The surface this antibody covers on the molybdopterin synthase sulfur carrier subunit from Actinomycetes centres on a short helix and its flanking loops, with neighbouring strands at the edge. The structures and binding effects described here all come from computation, and however reasonable they look, none has been measured.

Target sequence: MGATVFLPQALQADSGGVAKVDIPLGDGGTLPLSGVLDELASRHPRLNQRIRDEQGRLRRFVNVYVDSDECRALSGLDTPVTNGSEVRVMPSVAGG

Starting antibody Fv: VH: QVQLVQSGAEVKKPGASVKVSCKASGYTFTKHPMNWVRQATGQGLEWMGWMNLKKDRTGYAQKFQGRVTMTRNTSISTAYMELSSLRSEDTAVYYCARIQPPENGGYYPGMDVWGQGTTVTVSS VL: QSVLTQPPSVSAAPGQKVTISCSGSSSNIGVYSVYWYQQLPGTAPKLLIYSNDERASGIPDRFSGSKSGTSATLGITGLQTGDEADYYCGTLDTISSPGDVFGGGTKLTVL

Backbone model:
């Protein structure tokens, strides 16, 4: 059980060509979004460089949705991700 | 100038319901989610739930699931929290508090602006 | 009972420093950012610190925050009588309800 990270075509070269990555969740079945991205980064370090800056913050033109809400409208990198959640990484449309 | 102004104190009997309003001014109402937090006399803070005011979505603390309803009216920039089946242990000050959006793709910053509080007293 | 543990009270003289501890677990402080609120008597809470160590707008630099493991600390230097208040730590929690959880509060007395 876990969460699924969905990647846009533009990032798939940095994920070994896959469009989705399954992220197992711990005992509580929940991790903060930063924890999901850290697990993603451990498997695909170059992908993480496209998503987050050197301080671990989301890059300005990268949107990350947890289910149907962009995380900046939630708790940002602290947004809880639970078993069965879908995390979608998307470029910001038209610069915003 | 940014303000959250809540409705006045309420006295209720056990089994009744209360609906507290929270009117926002000085900012774009739908750009900030809103928390509801209560504080019983001499006690700490207790999170009740939150609402995404743009998408009309809510999340409630398990303790209040089934008894709390959070709504809003965007045309008058007002959020509401209704708590039903009141008991004496629901006596508390109820706060609305806006959530500041995470800056620069960062982490949860907590609640930067709070309403003045609404005292709800539940007694027989 | 509060999810996060704080000392019930601390005290110090004007001009001195205090620290207020906040102890949690791997389901909250261990994985989420910590924030701190000041509550003056008869008022709503006011945000002091967020993201573990960042000051809210208008908060002087004598207030500081830190986090290590499952614990967090609020530091206040140069104590003033106007700092007498209740102080609450808070964070998110994943176990029972993914939402805000708080410490029980610490009453600061400036003697």
């Amino acid at each position: 059980m876990g969460a699924t990270v969905f990647l846009p075509q533009a990032l798939q070269a940095d994920s070994g060509g896959v469009a989705k990555v399954d992220i197992p969740l711990g005992d509580g079945g929940t991790l903060p979004l930063s924890g999901v991205l850290d697990e993603l980064a451990s498997r695909h370090p170059r992908l993480n460089q496209r998503i987050r800056d050197e301080q671990g913050r989301l890059r300005r033109f990268v949107n990350v949705y947890v289910d149907s809400d962009e995380c900046r409208a939630l708790s940002g990198l602290d947004t809880p991700v639970t078993n069965g959640s879908e995390v979608r990484v998307m470029p910001s449309v038209a610069g915003g | 100038q940014v303000q959250l102004v809540q409705s006045g104190a309420e006295v209720k009997k056990p089994g009744a319901s209360v609906k507290v309003s929270c009117k926002a001014s000085g900012y774009t109402f739908t750009k900030h989610p809103m928390n509801w937090v209560r504080q019983a006399t001499g006690q700490g803070l207790e999170w009740m739930g939150w609402m995404n005011l743009k998408k009309d979505r809510t999340g409630y603390a398990q303790k209040f699931q089934g008894r709390v309803t959070m709504t809003r009216n965007t045309s008058i920039s007002t959020a509401y929290m209704e708590l039903s089946s009141l008991r004496s242990e629901d006596t508390a000050v109820y706060y609305c508090a806006r959530i500041q959006p995470p800056e620069n793709g960062g982490y949860y910053p907590g609640m930067d602006v709070w309403g003045q509080g609404t005292t709800v007293t539940v007694s027989s | 009972q509060s999810v996060l543990t704080q000392p019930p009270s601390v005290s110090a003289a004007p001009g001195q420093k205090v620290t207020i501890s906040c102890s949690g677990s791997s389901s909250n402080i261990g994985v989420y950012s910590v924030y701190w609120y000041q509550q003056l008597p008869g008022t709503a809470p006011k945000l002091l610190i967020y993201s573990n160590d960042e000051r809210a707008s208008g908060i002087p630099d004598r207030f500081s925050g830190s986090k290590s493991g499952t614990s967090a600390t609020l530091g206040i230097t140069g104590l003033q009588t106007g700092d007498e208040a209740d102080y609450y730590c808070g964070t998110l929690d994943t176990i029972s309800s993914p939402g805000d959880v708080f410490g029980g509060g610490t009453k600061l007395t400036v003697l």

Antibody residues carry H: or L: for the heavy or light chain and are numbered sequentially along each; target residues have no prefix. Initially, CDR-H3 lies along Arg72 to Asp78 and reaches Leu58, CDR-H2 meets Ser68, Asp69 and Leu74, and the light chain covers Thr30, Pro32 and Asp78. Each variant is built from, and compared with, the best design so far, called the baseline.

The first variant is H:Tyr108Asp/L:Leu92His. The CDR-H3 tyrosine rests against Ser75 and Asp78 and hydrogen-bonds to both through its backbone, while the CDR-L3 leucine only grazes them. The pair is predicted to bind more weakly and is dropped. It yields no reliable model of the complex, but a carboxylate placed near Asp78 may be repelled.

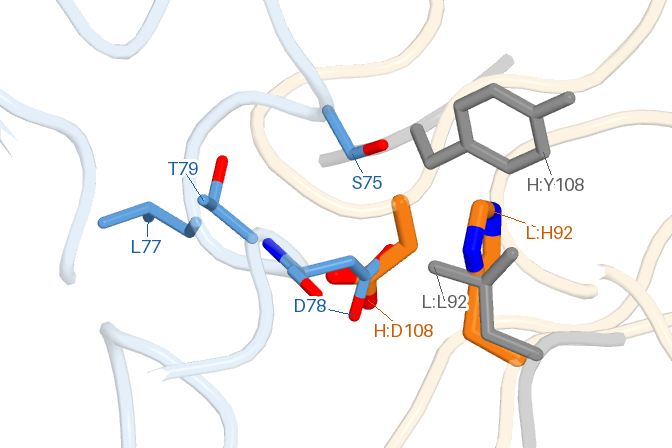
H:Tyr108Asp/L:Leu92His overlaid on the baseline pose near Ser75 and Asp78, with old side chains gray, new ones orange and target residues blue. In every panel, a dashed line is a polar contact in that particular model; the text follows the consensus of the predictions, so the two can differ.

H:Tyr107His changes the adjacent tyrosine, which touches Ser34, Leu77 and Asp78. It comes out ahead in the prediction and becomes the baseline. Histidine gives up Ser34, keeps the other packing and adds a hydrogen bond to Asp78. Elsewhere, the H:Glu103 backbone gains a bond to Arg72 and L:Ser33 loses one to Asp78. A smaller ring with a nitrogen donor probably suits this acidic spot.

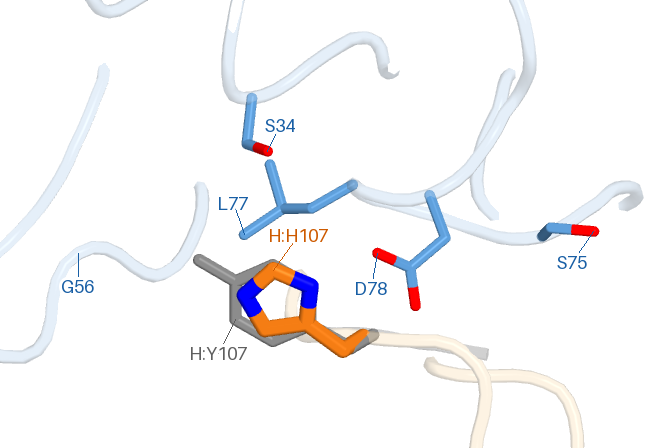
H:Tyr107His beside Ser34, Leu77 and Asp78.

H:Gly105Ala adds a methyl group where the CDR-H3 backbone hydrogen-bonds to the backbone of Leu58. The predicted effect is strongly negative, so glycine stays. No dependable binding pose emerges; the loop may need glycine's small size or its unusual backbone angles.

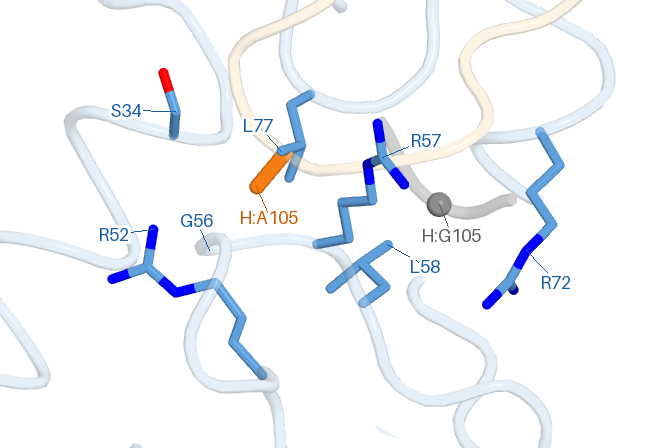
H:Gly105Ala overlaid on the baseline pose near Arg57, Leu58 and Leu77.

H:Gly106Asp alters the next glycine, whose backbone pairs with that of Leu77. This variant scores far below the baseline and is discarded. Its placement is uncertain, but such a close approach likely leaves little room for a side chain, especially a charged one that must shed water.

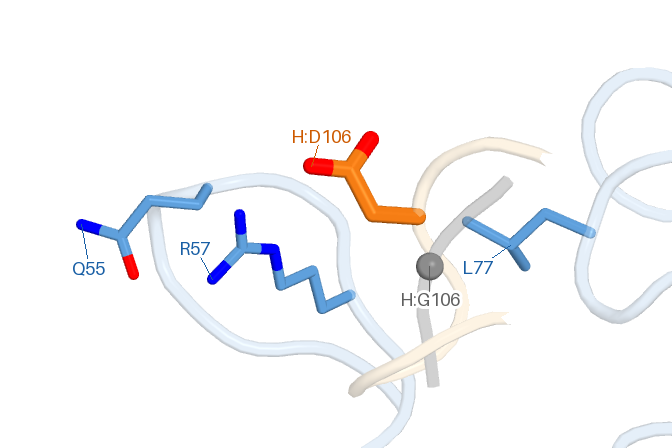
H:Gly106Asp overlaid on the baseline pose near Gln55, Arg57 and Leu77.

H:His107Asn replaces the ring that contacts Leu77 and bonds to Asp78 with an amide. The change is expected to hurt badly, and histidine is retained. The complex cannot be modelled with confidence. Since asparagine can also donate hydrogen bonds, the packing or reach that histidine and tyrosine share seems to matter.

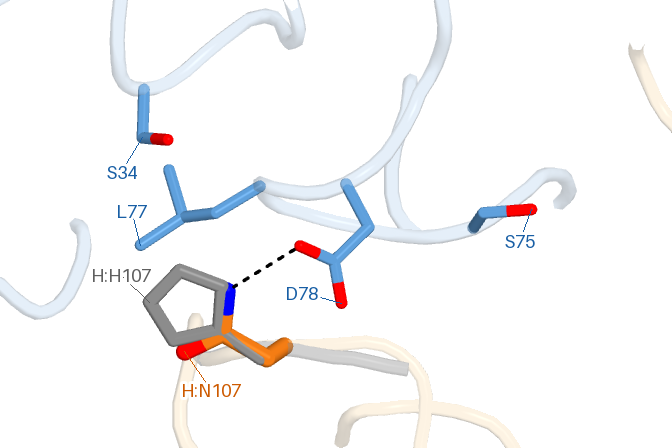
H:His107Asn with Ser34, Leu77 and Asp78.

H:Pro102Tyr/H:Tyr108His changes a proline lying against Ser75 and Gly76, along with the tyrosine on Ser75 and Asp78. It comes out behind in the prediction and is set aside. Without a trustworthy structure, crowding at H:102 and lost packing at H:108 are both possible explanations.

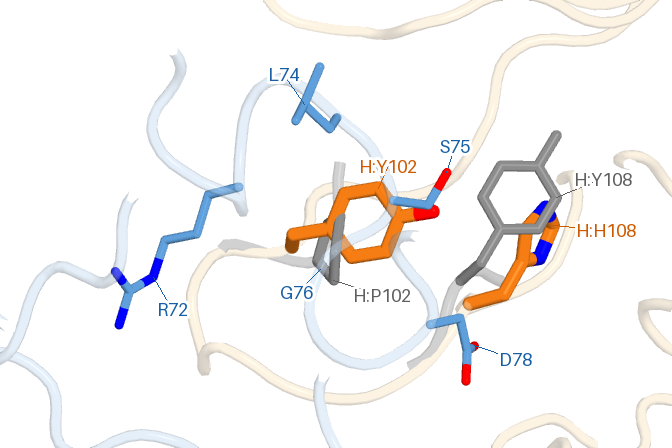
H:Pro102Tyr/H:Tyr108His around Arg72, Ser75, Gly76 and Asp78.

In H:Asn104Asp/L:Pro98His, the original asparagine leans on the target's Arg57, and the CDR-L3 proline has no consistent contact. The variant is predicted to bind more tightly, and both changes are carried forward. Aspartate keeps the packing and adds a salt bridge to Arg57, while histidine takes over a contact with Pro80 from L:Ser97. Adding a complementary charge with almost no change of shape is an appealing explanation, though either change could contribute.

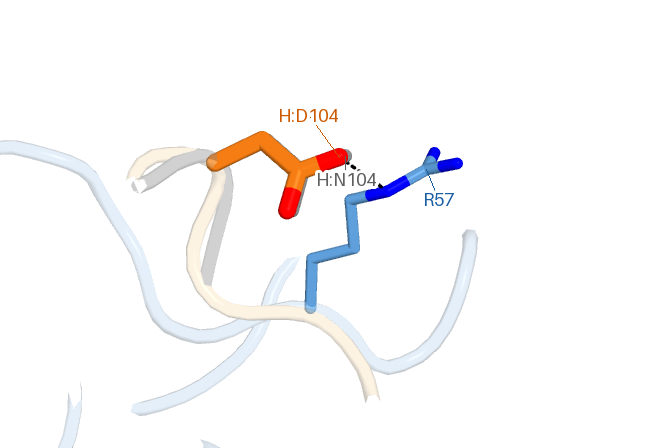
H:Asn104Asp next to the target's Arg57.

H:Pro101Glu/H:Pro102Ala/H:Glu103Arg/L:Asp100His rewrites a stretch facing the helix. Beforehand, H:Pro101 brushes Arg72, H:Pro102 sits on Ser75 and Gly76, the H:Glu103 backbone bonds to Arg72, and L:Asp100 has no regular partner. The combination scores above the baseline and replaces it. Alanine now lies against Arg72, glutamate makes no lasting contact, and the new arginine and histidine only skim Arg72 and Ser75, respectively. Elsewhere, H:Pro33 meets Ala73, H:Arg57 packs against Asp69, and the L:Ser33 backbone bonds to Asp78. Removing the rigid prolines may let the interface resettle, but no change is isolated.

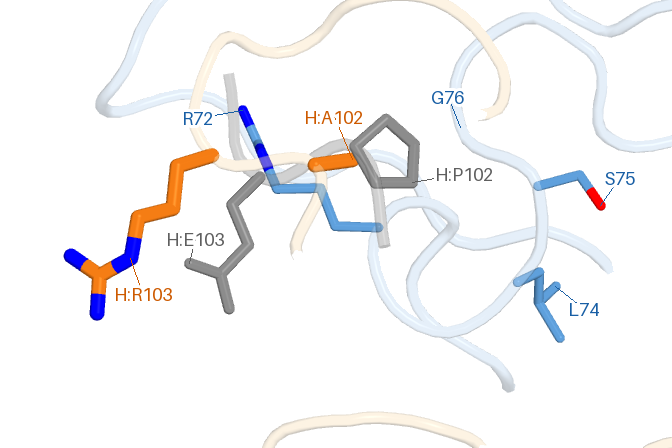
H:Pro102Ala/H:Glu103Arg alongside Arg72, Ser75 and Gly76.

H:Arg57Tyr/L:Leu92His exchanges the CDR-H2 arginine that forms a salt bridge with Asp69 and the leucine now touching Pro80. Predicted binding is much weaker, and neither change is kept. No clear pose is found. Losing the charge pair is a plausible cause, although L:Leu92His has now appeared in two unfavorable variants and may share the blame.

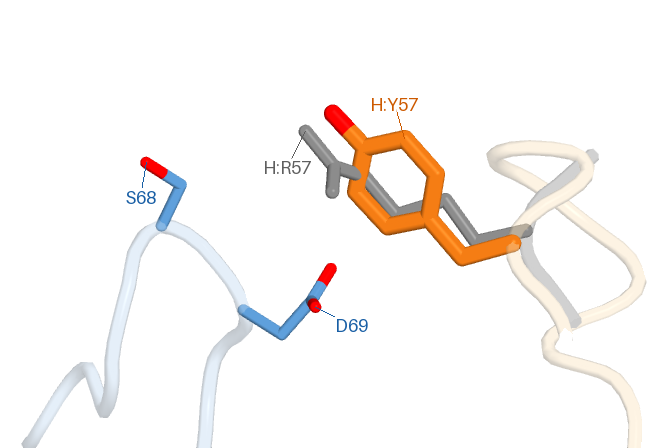
H:Arg57Tyr overlaid on the baseline pose by Ser68 and Asp69.

H:Lys55Tyr/H:Arg103Met/H:Asp104Tyr/H:Gly105Phe spans two loops. The lysine bonds to the Ser68 backbone, the arginine grazes Arg72, the aspartate pairs with Arg57, and the glycine bonds to Leu58. The variant falls far behind in the prediction and is rejected. Its binding geometry is unresolved. Given the alanine result, phenylalanine at H:105 could be enough to explain this, and tyrosine at H:104 also forfeits the salt bridge.

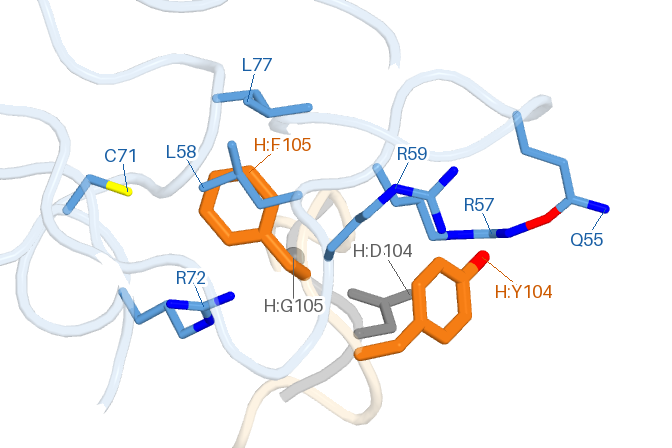
H:Asp104Tyr/H:Gly105Phe overlaid on the baseline pose near Arg57, Leu58 and Arg72.

H:Ile99Asn sits at the base of CDR-H3, where isoleucine has no persistent contact with the target. The predicted effect is positive, and asparagine joins the baseline. It only just reaches Leu74, but H:Ala102 gains a backbone-to-backbone hydrogen bond with Arg72, while H:Arg57 loses its packing against Asp69. The benefit is probably indirect, through the way the loop sits.

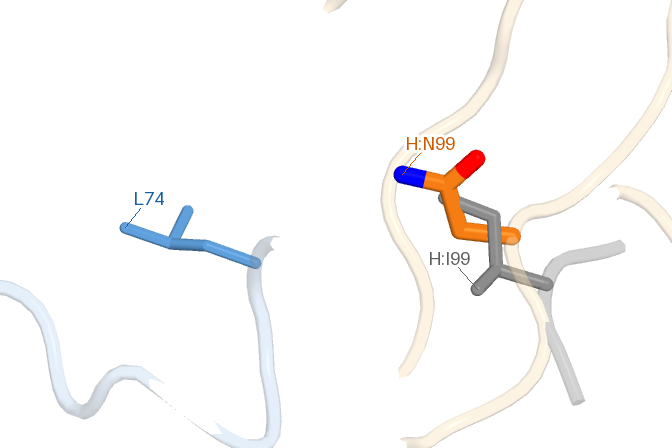
H:Ile99Asn near Leu74.

H:His107Met/L:Ser33Lys replaces residues that hydrogen-bond to Asp78 from both chains, the histidine also touching Leu77. The pair is expected to hurt severely, so the baseline stands. No convincing complex is obtained. Methionine cannot donate histidine's hydrogen bond, and lysine, despite its complementary charge, may be too long for the serine's place.

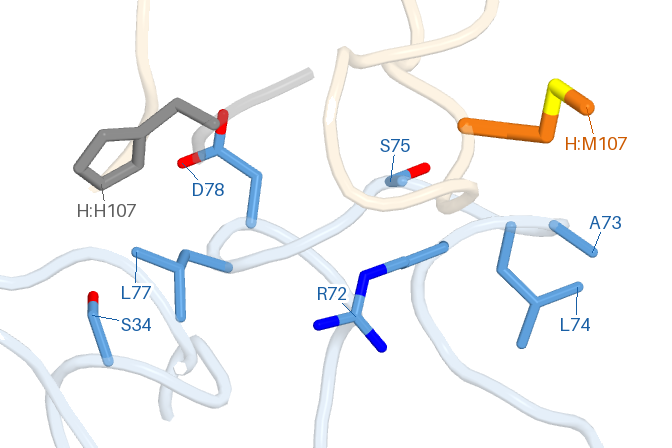
H:His107Met overlaid on the baseline pose near Leu77 and Asp78.

H:Glu101Pro/H:Ala102Pro/L:Tyr32Phe/L:His100Asp restores three starting residues and removes the hydroxyl from a CDR-L1 tyrosine lying on Pro32 and Asp78. In the baseline, glutamate brushes Arg72, alanine packs against and bonds to it, and histidine has no stable contact. This variant scores far below the baseline and is not adopted. H:Pro101 still brushes Arg72, H:Pro102 covers Arg72, Ser75 and Gly76, and L:Asp100 remains unengaged. Phenylalanine keeps the tyrosine's contacts and adds Pro80, and H:Arg57 gains a bond to Ser68. These gains do not explain the result. The lost backbone bond to Arg72, a stiffer loop or the missing hydroxyl might.

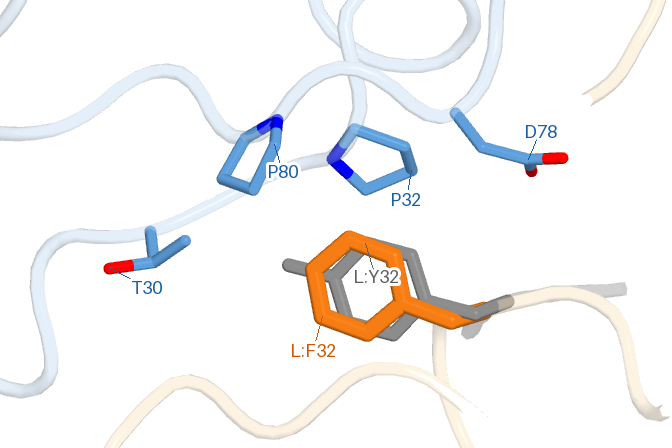
L:Tyr32Phe with Pro32, Asp78 and Pro80.

H:Lys31Asp reverses a charge in CDR-H1, where the lysine has no sustained target contact. Predicted binding is about the same, and lysine stays. Aspartate also finds no partner, and although H:Ala102 loses its packing against Arg72, H:31 seems too remote to matter much.

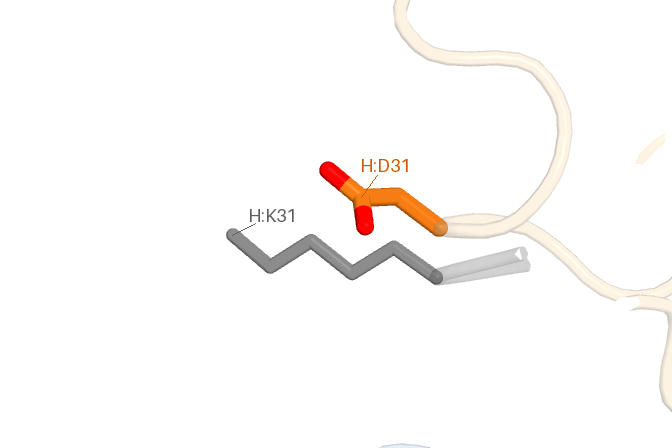
H:Lys31Asp, with no target residue close enough to show.

H:Ala102Thr/H:Arg103Ile/H:Gly105Gln/L:Tyr32His changes the alanine bonded to Arg72, the arginine that grazes it, the glycine bonded to Leu58 and the tyrosine on Pro32 and Asp78. It is predicted to bind far more weakly and is abandoned. There is no reliable pose to inspect. Replacing H:Gly105 is again the leading suspect, so little can be concluded about the other changes.

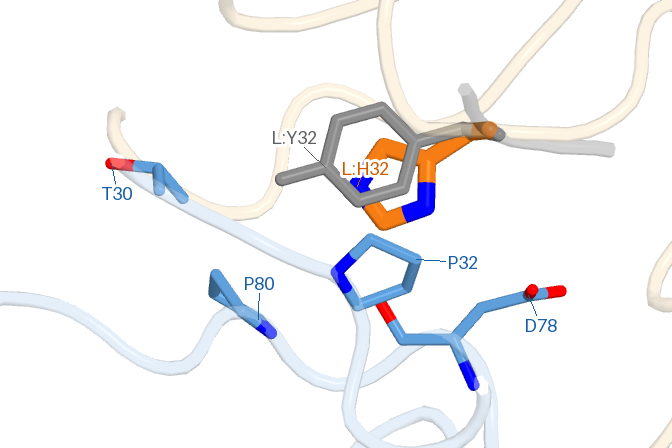
L:Tyr32His among Thr30, Pro32, Asp78 and Pro80.

H:Tyr108Leu puts a branched aliphatic side chain in place of the tyrosine that packs against Ser75 and Asp78 and bonds to them through its backbone. The predicted effect is large and negative, so tyrosine remains. Leucine touches both residues, but those backbone bonds disappear, as do the bond from H:Ala102 to Arg72 and the salt bridge from H:Asp104 to Arg57. New contacts of H:Pro109 with Ser75 and L:Leu92 with Pro80 do not compensate. Tyrosine appears to brace the whole loop, which also fits the earlier variants carrying aspartate or histidine here.

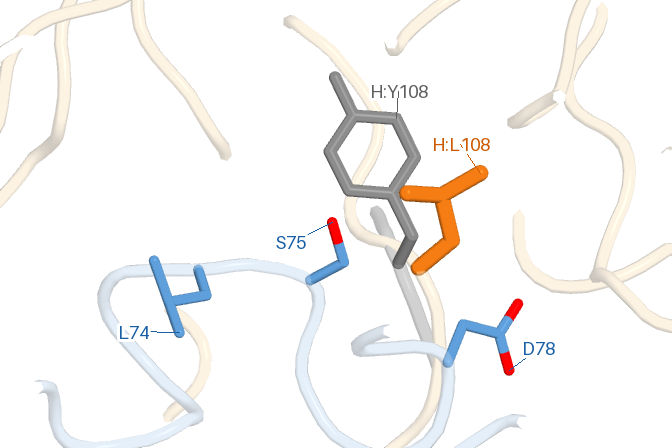
H:Tyr108Leu beside Leu74, Ser75 and Asp78.

The best design overall combines H:Ile99Asn/H:Pro101Glu/H:Pro102Ala/H:Glu103Arg/H:Asn104Asp/H:Tyr107His with L:Pro98His/L:Asp100His. It is predicted to bind far more tightly than the starting antibody, and its interface is modelled with confidence.

Final sequence: VH: QVQLVQSGAEVKKPGASVKVSCKASGYTFTKHPMNWVRQATGQGLEWMGWMNLKKDRTGYAQKFQGRVTMTRNTSISTAYMELSSLRSEDTAVYYCARNQEARDGGHYPGMDVWGQGTTVTVSS VL: QSVLTQPPSVSAAPGQKVTISCSGSSSNIGVYSVYWYQQLPGTAPKLLIYSNDERASGIPDRFSGSKSGTSATLGITGLQTGDEADYYCGTLDTISSHGHVFGGGTKLTVL

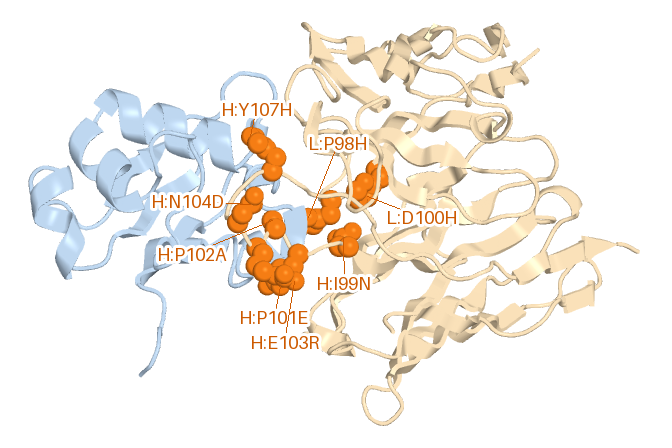
The final complex, with the target pale blue, the antibody pale orange and side chains that differ from the start as orange spheres.

Against this target, the predictions favor a CDR-H3 whose backbone hydrogen-bonds to the backbones of Leu58, Arg72, Ser75 and Leu77. That means glycine at H:105 and H:106, tyrosine at H:108, and histidine at H:107, where a ring can both pack and bond to Asp78. Asparagine at H:99 seems to support this arrangement, as may a proline-free H:101 and H:102, though the latter evidence comes only from combined changes.

Around that core, the favored design matches charges, with aspartate at H:104 facing Arg57 and basic residues at H:55 and H:57 facing Asp69. It also keeps the aromatic H:Trp50 on Leu74 and L:Tyr32 on Pro32, and the small, polar L:Ser33 at Asp78. The predictions argue against adding side chains at the two glycines, removing the rings at H:107 or H:108, or trading hydrogen bonds and salt bridges for extra bulk.